The target is an HTH arsR-type domain-containing protein from Micrococcales, with the sequence: MDTVRIVDLTAIFAALANPKRRRILASLREPERHYQPNPGIDMREMGVCVSQVSAHLGVSAATASQFLAQLRDVGLLTSQRIGKFTYYQRNDQQVQAVADAVQSSI

The starting antibody Fv, numbered sequentially along each of VH and VL, is: VH: QVQLVESGPGRVKPSQTLSLTCTVSGDSISSSFVKWNWIRQPAGKELEWIGRINQREIKHYNPSLKSRVTISVDRSKNEFSLTLNSVTAADTAVYFCGRAALIFKSDYWGQGTLVTVSS VL: AIQMTQSPSTLSASVGDRVTITCRASQDFEYMLAWYQQKPGKAPKLLIYDTDDLQSGVPTRFSGSGSGTEFTLTISSLQPDDFASYYCQQGSIHSTFGRGTKVEIK

In silico complex, binder last:
């Protein structure tokens, strides 16, 4: 169950202070336009795993995993383990909450 | 706690459209990774998956039913719905709605509602 | 579409018996398999997900195993509450259930 977390704008801005982390978040609006699919998986439904992000950004698996964790830790992504892989989705509700907080607090 | 409740008419005439709604409480229809399913079971027969929808309105349908099925969400009411067109007696079944928390891990089910197709 | 062949269709057993139910898929699939128990007039109850992970609250006498195209549900010592129908479910894009196994008192 996704929840809208209390928006800590300082933590959010720190998580977004990297262009590649912002590219991850933006690309997950329409993952089918940016990522190669895994066989038998609809990424619009399931999101993307670390190796897909690694390939998309041209970074190591360790770096991709770190970027994904940084976005998840502030609630901008959600994750779920499926078999041996962890899949990540954009948390649209939290992204909207951040937008609202920026508009009302800055 | 998550609860799902099916609602709709108990009887539908042949050739008409079956429409059901599942009301969700204790969870948001907009939750990620969750799939909202319709499943049916004719009396004394096996379970048949009808289809699912997720929070981004990505839909997948049983190919044997795809030409007649629509599943949709109403976010304002926290509900999802089933429409099955051109029904026959073969569509008489108990209809369940369900939540799958992981890939096809259907951990919450409604109580089921019987729909009878008869004149 | 992936077809599931579940066997046996009916099984007669006594309390204390070891019961084994098998599902065979027509081809390999990306998602894992789930097992459900259903009693008459009731909704199915999830027992096992991801082939061998026990759902919370399910007794440990239930176990799952399998890989590739063949999967097994085992009840190590049948109890009176276990007389019911059992279904497997494969998790491809177009999910399917097995035809069920009715476990009856001998």
């Amino acid at each position: 169950m996704d929840t809208v977390r209390i928006v800590d704008l300082t933590a959010i801005f720190a998580a977004l202070a990297n262009p590649k982390r912002r590219r991850i978040l933006a690309s997950l609006r329409e993952p089918e336009r940016h990522y190669q699919p895994n066989p038998g998986i609809d990424m619009r439904e399931m999101g993307v795993c670390v190796s897909q992000v690694s390939a998309h950004l041209g970074v190591s698996a360790a770096t991709a995993s770190q970027f994904l964790a940084q976005l998840r830790d502030v609630g901008l992504l959600t994750s779920q383990r499926i078999g041996k892989f962890t899949y990540y989705q954009r948390n649209d509700q939290q992204v909207q909450a951040v937008a609202d907080a920026v508009q009302s607090s800055i | 706690q998550v609860q799902l409740v099916e609602s709709g008419p108990g009887r539908v005439k042949p050739s008409q459209t079956l429409s059901l709604t599942c009301t969700v409480s204790g969870d948001s229809i907009s939750s990620s990774f969750v799939k909202w399913n319709w499943i049916r079971q004719p009396a004394g027969k096996e379970l048949e998956w009808i289809g699912r929808i997720n929070q981004r309105e990505i839909k997948h349908y049983n190919p044997s039913l795809k030409s007649r099925v629509t599943i949709s969400v109403d976010r304002s009411k926290n509900e999802f719905s089933l429409t099955l067109n051109s029904v026959t007696a073969a569509d008489t079944a108990v209809y369940f709605c369900g939540r799958a928390a992981l890939i096809f891990k259907s951990d919450y089910w409604g109580q089921g509602t019987l729909v009878t197709v008869s004149s | 579409a992936i077809q599931m062949t579940q066997s046996p269709s009916t099984l007669s057993a006594s309390v204390g018996d070891r019961v084994t139910i098998t599902c065979r898929a027509s081809q390999d699939f990306e998602y894992m398999l789930a097992w459900y128990q259903q009693k008459p007039g009731k909704a199915p109850k999830l027992l096992i997900y991801d082939t061998d992970d026990l759902q919370s609250g399910v007794p440990t006498r239930f176990s799952g195993s399998g890989s590739g195209t063949e999967f097994t549900l085992t009840i190590s010592s049948l109890q009176p509450d276990d007389f019911a129908s059992y279904y497997c479910q494969q998790g491809s894009i177009h999910s399917t259930f097995g035809r069920g196994t009715k476990v009856e008192i001998k």

All structures and outcomes described here are computed predictions, and none has been confirmed by experiment.

In terms of predicted binding, the first design, VH S31K/I58F/I103L with VL Y31L, is neither a gain nor a loss relative to the starting sequence. The ring of VH F58 reaches beyond target R44 to D42 and E45, but VH L103 loses target M46 and VL L31 loses target I41. These changes may offset one another, and the starting Fv remains the parent sequence.

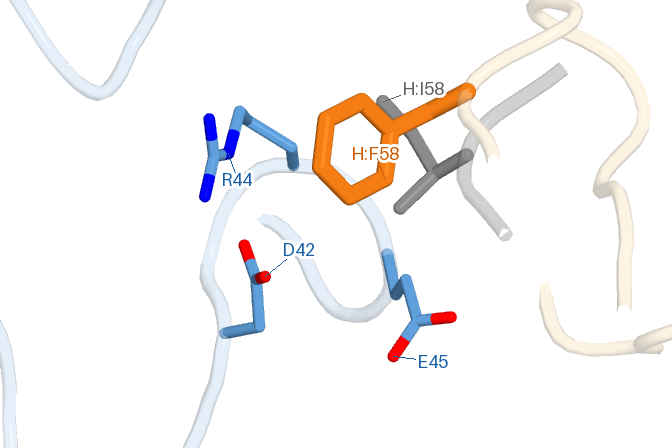
VH I58F beside target D42, R44 and E45, with the old side chain gray, the new one orange and target residues blue. These views use one predicted model apiece and draw its polar contacts as dashes; the description keeps to bonds found in a majority of the models.

All told, the VH G26S/S32G/N54G/R56D variant is predicted to bind far more weakly and is discarded. It cannot be placed reliably on the target. In the parent sequence, VH S32 hydrogen-bonds to target D2 and T78, and VH R56 forms a salt bridge with target D92. Removing the hydroxyl and reversing the charge are both plausible causes.

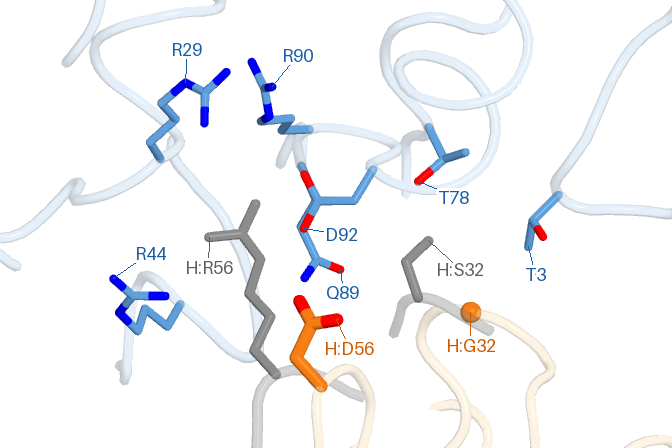
VH R56D and S32G with target residues including R29, T78, R90 and D92.

VH S30G/I103W has a neutral influence on modelled binding and is not retained. VH position 30 only grazes the target with either residue. The tryptophan keeps the contact with target M46 and adds E45, but packing is lost between VH R52 and target E45 and between VL I93 and target G40, so the extra bulk seems merely to redistribute contacts.

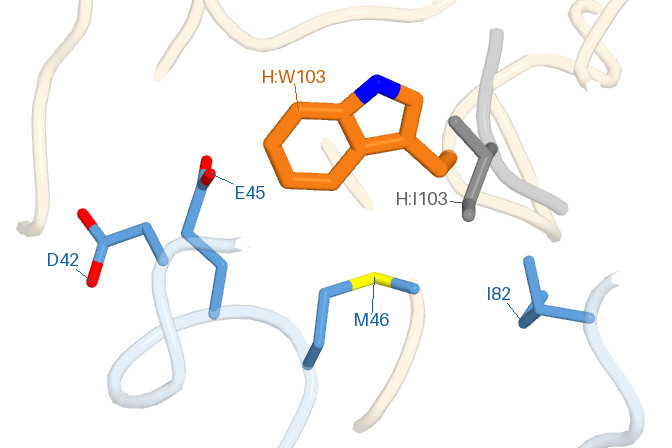
VH I103W with target D42, E45, M46 and I82.

In terms of predicted binding, VH L102R/I103G is a large improvement and becomes the parent sequence. Previously, VH L102 lay against target Q80 and VH I103 against target M46. The arginine now hydrogen-bonds to the backbone of target R81 and rests on I82, while the glycine backbone bonds to target Q80 and VH F104 takes over the contact with M46. Removing a branched side chain may let CDR-H3 settle closer, although this design does not separate the two mutations.

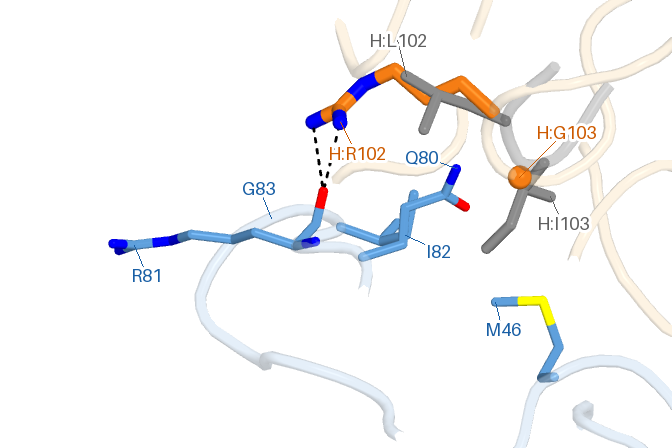
VH L102R/I103G with target M46, Q80, R81 and I82.

The variant combining VH F33D/K35S/R56F with VL I93L is expected to bind much more weakly and is dropped. With no dependable model of its complex, the explanation rests on what it removes. VH F33 covers the target strands at T78 to Q80 and Y87 to Q89, where a small charged aspartate would probably be costly to bury, and phenylalanine at VH position 56 cannot form the salt bridge with target D92.

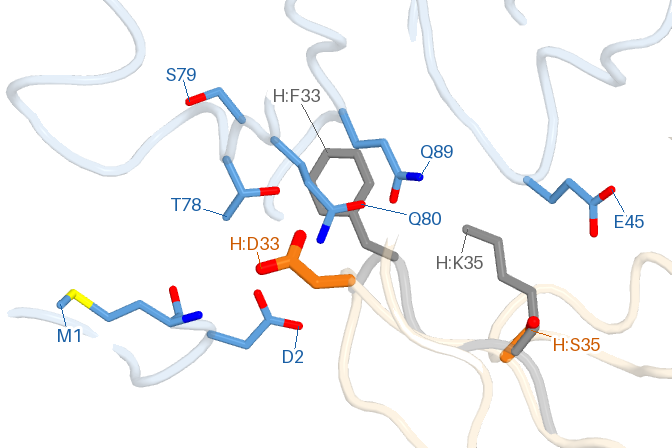
VH F33D/K35S laid onto the parent pose, with target residues including E45, T78, Q80 and Q89.

VH S31D/S32D, within CDR-H1, strongly disfavors predicted binding, so the parent sequence stands. VH D31 finds no stable partner, and VH D32 gives up the hydrogen bonds to target D2 for one to T78. Repulsion between the new carboxylates and target D2 may displace the loop, which would fit the further loss of contacts with target Q80, Y87 and Q89.

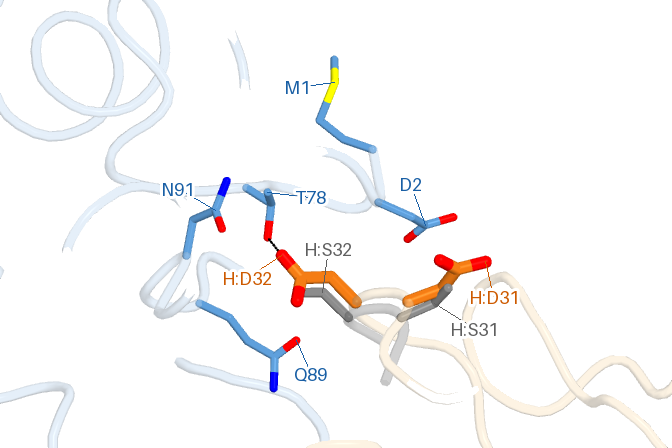
VH S31D/S32D with target M1, D2, T78, Q89 and N91.

For computed binding, VH S32H/I58Y is a step backward from the parent sequence and is set aside. The tyrosine lies against target R44 just as isoleucine does. The histidine hydrogen-bonds to target T78 and Q93 and touches N91, but abandons D2. As in the preceding design, new partners do not appear to make up for the serine's bonds to target D2.

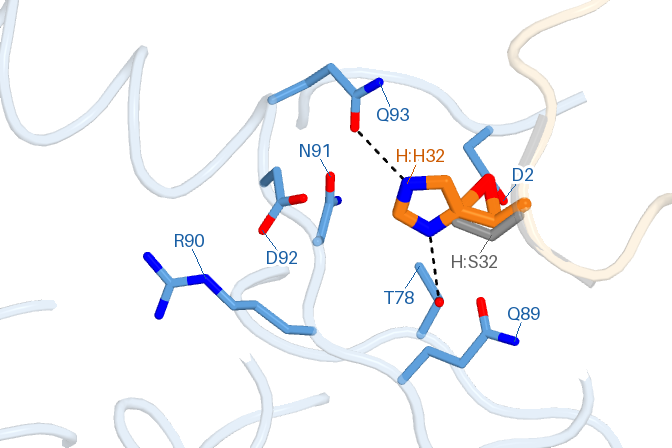
VH S32H with target residues including D2, T78, N91 and Q93.

Overall, the VH R102N/G103I/F104Y/S106I variant is predicted to bind far more weakly and is rejected. VH N102 hydrogen-bonds to target Q80 and VH I103 packs between target M46 and I82, yet the backbone bonds from VH positions 101 and 103 to Q80 disappear. VH Y104 also loses target M46, while VH position 106 stays out of contact. Side-chain contacts seem a poor substitute for the close approach of the CDR-H3 backbone.

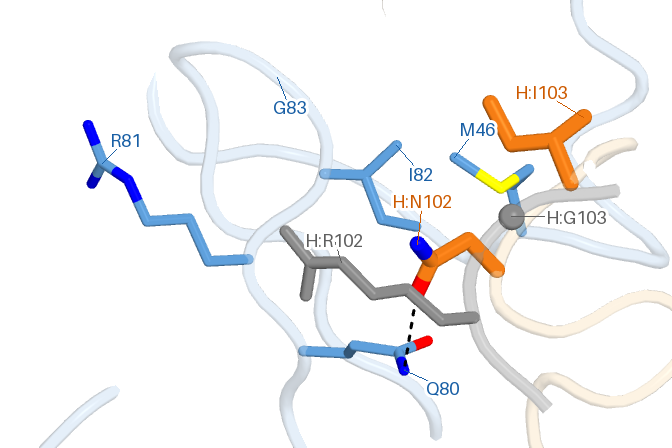
VH R102N/G103I with target M46, Q80, R81 and I82.

VH I58L with VL I93M has little influence on modelled binding, leaving the parent sequence unchanged. The leucine retains target R44 and adds E45. The methionine shifts its packing from target G40 and I41 to I41 and D42 while preserving the backbone-to-backbone hydrogen bond with G40. Both positions apparently tolerate an exchange of hydrophobic side chains.

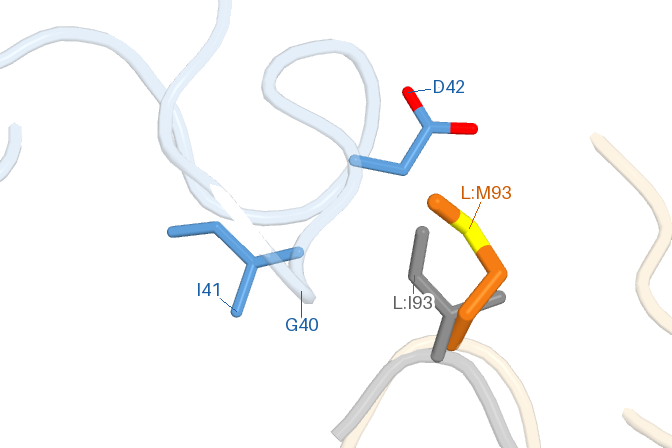
VL I93M with target G40, I41 and D42.

In terms of expected binding, VH S30Y/F33L/F104I with VL D50S is a step backward and is not carried forward. VH L33 reaches only target D2 and T78, leaving most of the phenylalanine's footprint, and VH I104 loses target M46. Hydrogen bonds to target Q80, R81 and Q89 also vanish. Since VH position 30 and VL position 50 remain marginal, the smaller aliphatic replacements for the two rings are the likelier cause.

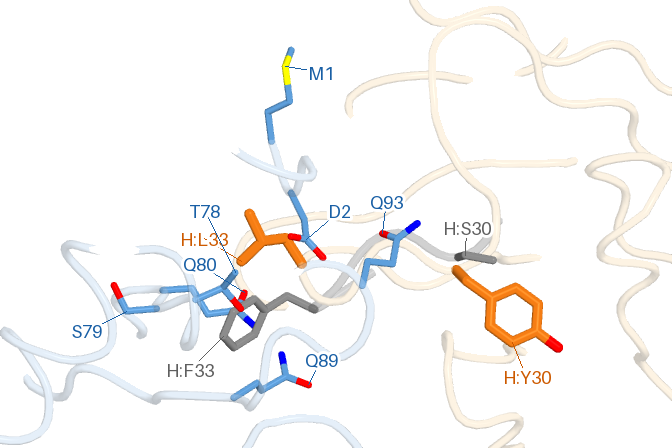
VH F33L and S30Y with target residues including D2, T78, Q80 and Q93.

All told, the VH F33N/R102E variant is predicted to bind about as well as the parent sequence, which is kept. Asparagine replaces the ring's broad packing with hydrogen bonds to target T78, Q80, Q89 and the backbone of S79. This polar surface seems to suit a neutral amide, which can both donate and accept hydrogen bonds. Meanwhile, VH E102 rests on target Q80 without the arginine's bond to R81, so a gain and a loss may be cancelling.

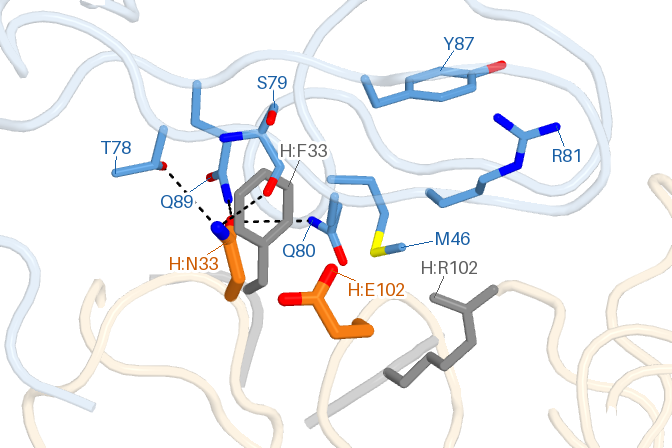
VH F33N/R102E with target residues including T78, S79, Q80, R81 and Q89.

VH R52F/F104P heavily disfavors computed binding and is discarded, with no reliable binding geometry to inspect. Phenylalanine cannot reproduce the salt bridge from VH R52 to target E45. Proline removes the aromatic ring that lies on target M46 and may also distort CDR-H3, so either mutation could be responsible.

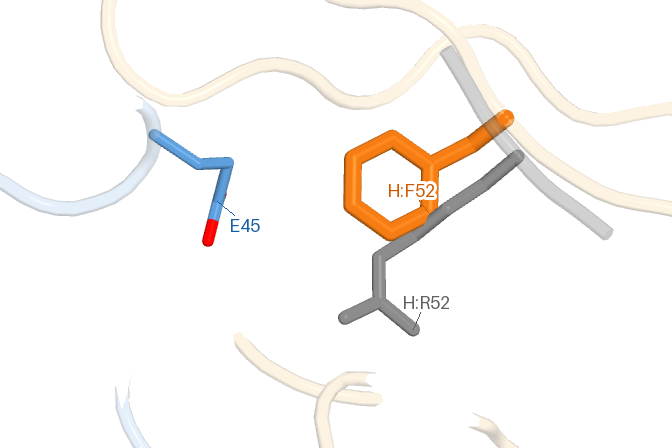
VH R52F with target E45.

In predicted binding, VH F33Y/R52L is a large step backward, and the parent sequence again stands. The placement of this variant is also uncertain. The added hydroxyl at VH position 33 might crowd the target strands, but the loss of VH R52 is shared with the preceding design, which suggests that pairing with target E45 matters.

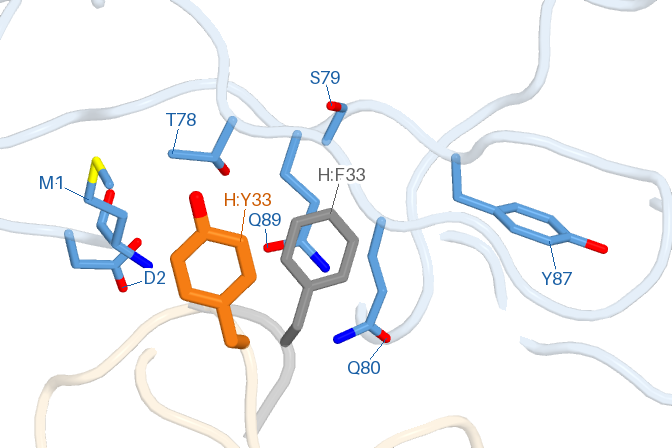
VH F33Y laid onto the parent pose, with target residues including T78, Q80, Y87 and Q89.

Taken as a whole, the VH F33N/K35R/R102Q variant with VL E30I is predicted to bind more strongly and becomes the parent sequence. VH N33 again hydrogen-bonds to target T78, Q80 and Q89. Where lysine only brushed target E45 and M46, VH R35 packs against both and hydrogen-bonds to Q80. VH Q102 loses the bond to target R81 and hardly engages, and VL I30 makes no lasting contact. Because VH F33N also appeared in a neutral design, the longer reach of VH R35 is an attractive explanation, though it is never tested alone.

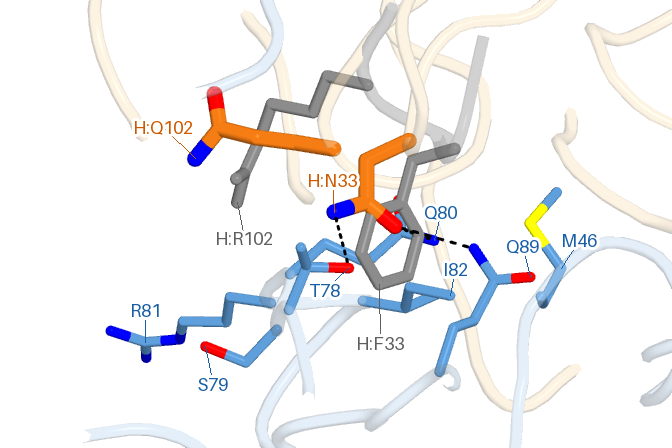
VH F33N/R102Q with target residues including T78, Q80, R81, I82 and Q89.

VL M32G/T51D disfavors modelled binding and is not adopted. Neither position makes steady contact with the target before or after mutation, so direct contacts do not explain the result. An indirect shift of the VL loops is possible, since VL I93 loses its backbone hydrogen bond to target G40.

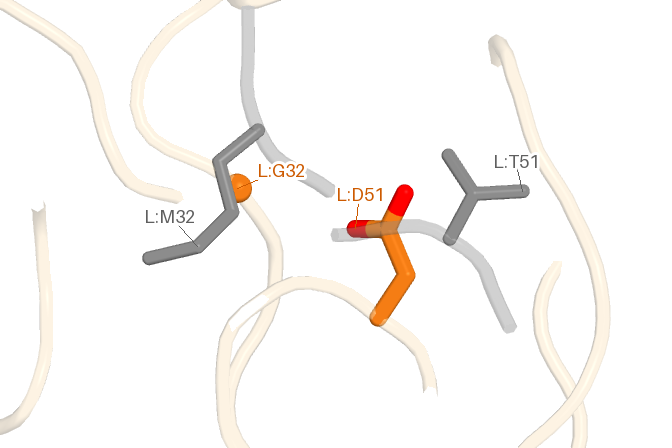
VL M32G/T51D, with no target residue close enough to be drawn.

The best design overall carries VH F33N/K35R/L102Q/I103G and VL E30I. It has a confidently modelled interface and is predicted to bind far better than the starting Fv. Its sequence is: VH: QVQLVESGPGRVKPSQTLSLTCTVSGDSISSSNVRWNWIRQPAGKELEWIGRINQREIKHYNPSLKSRVTISVDRSKNEFSLTLNSVTAADTAVYFCGRAAQGFKSDYWGQGTLVTVSS VL: AIQMTQSPSTLSASVGDRVTITCRASQDFIYMLAWYQQKPGKAPKLLIYDTDDLQSGVPTRFSGSGSGTEFTLTISSLQPDDFASYYCQQGSIHSTFGRGTKVEIK

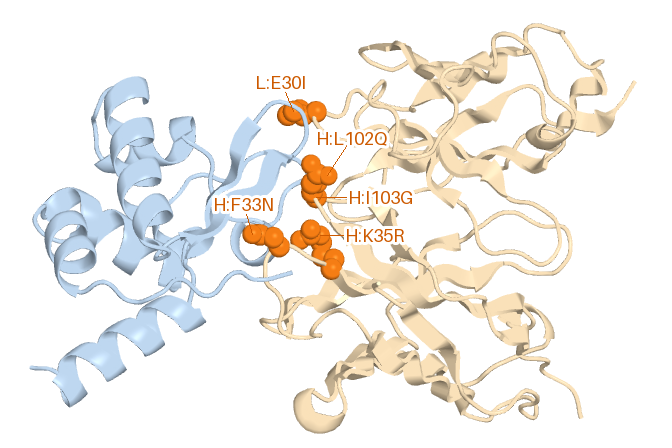
The whole final complex, with the target pale blue, the binder pale orange and side chains that differ from the start as orange spheres.

Against this target, the predictions favor a hydrogen-bond network centered on target Q80, supplied by a neutral amide at VH position 33, arginine at VH position 35 and the backbone of VH G103. Phenylalanine also serves at VH position 33. Around this center they favor a small hydroxyl residue, VH S32, at target D2, the positive charges of VH R52 and R56 opposite target E45 and D92, and the ring of VH F104 on target M46. VL Y31, VL I93 and VH H60 hold the target loop from P39 to D42. VH position 58 and VL position 93 accept other hydrophobic residues, and VH position 102 accepts several long polar ones.

The predictions disfavor designs that put acidic residues near target D2 or D92, remove either salt-bridging arginine, restore bulk at VH position 103, replace VH F104, or alter VL M32 and T51. Because every design changes several residues at once, these preferences remain inferences about the individual positions.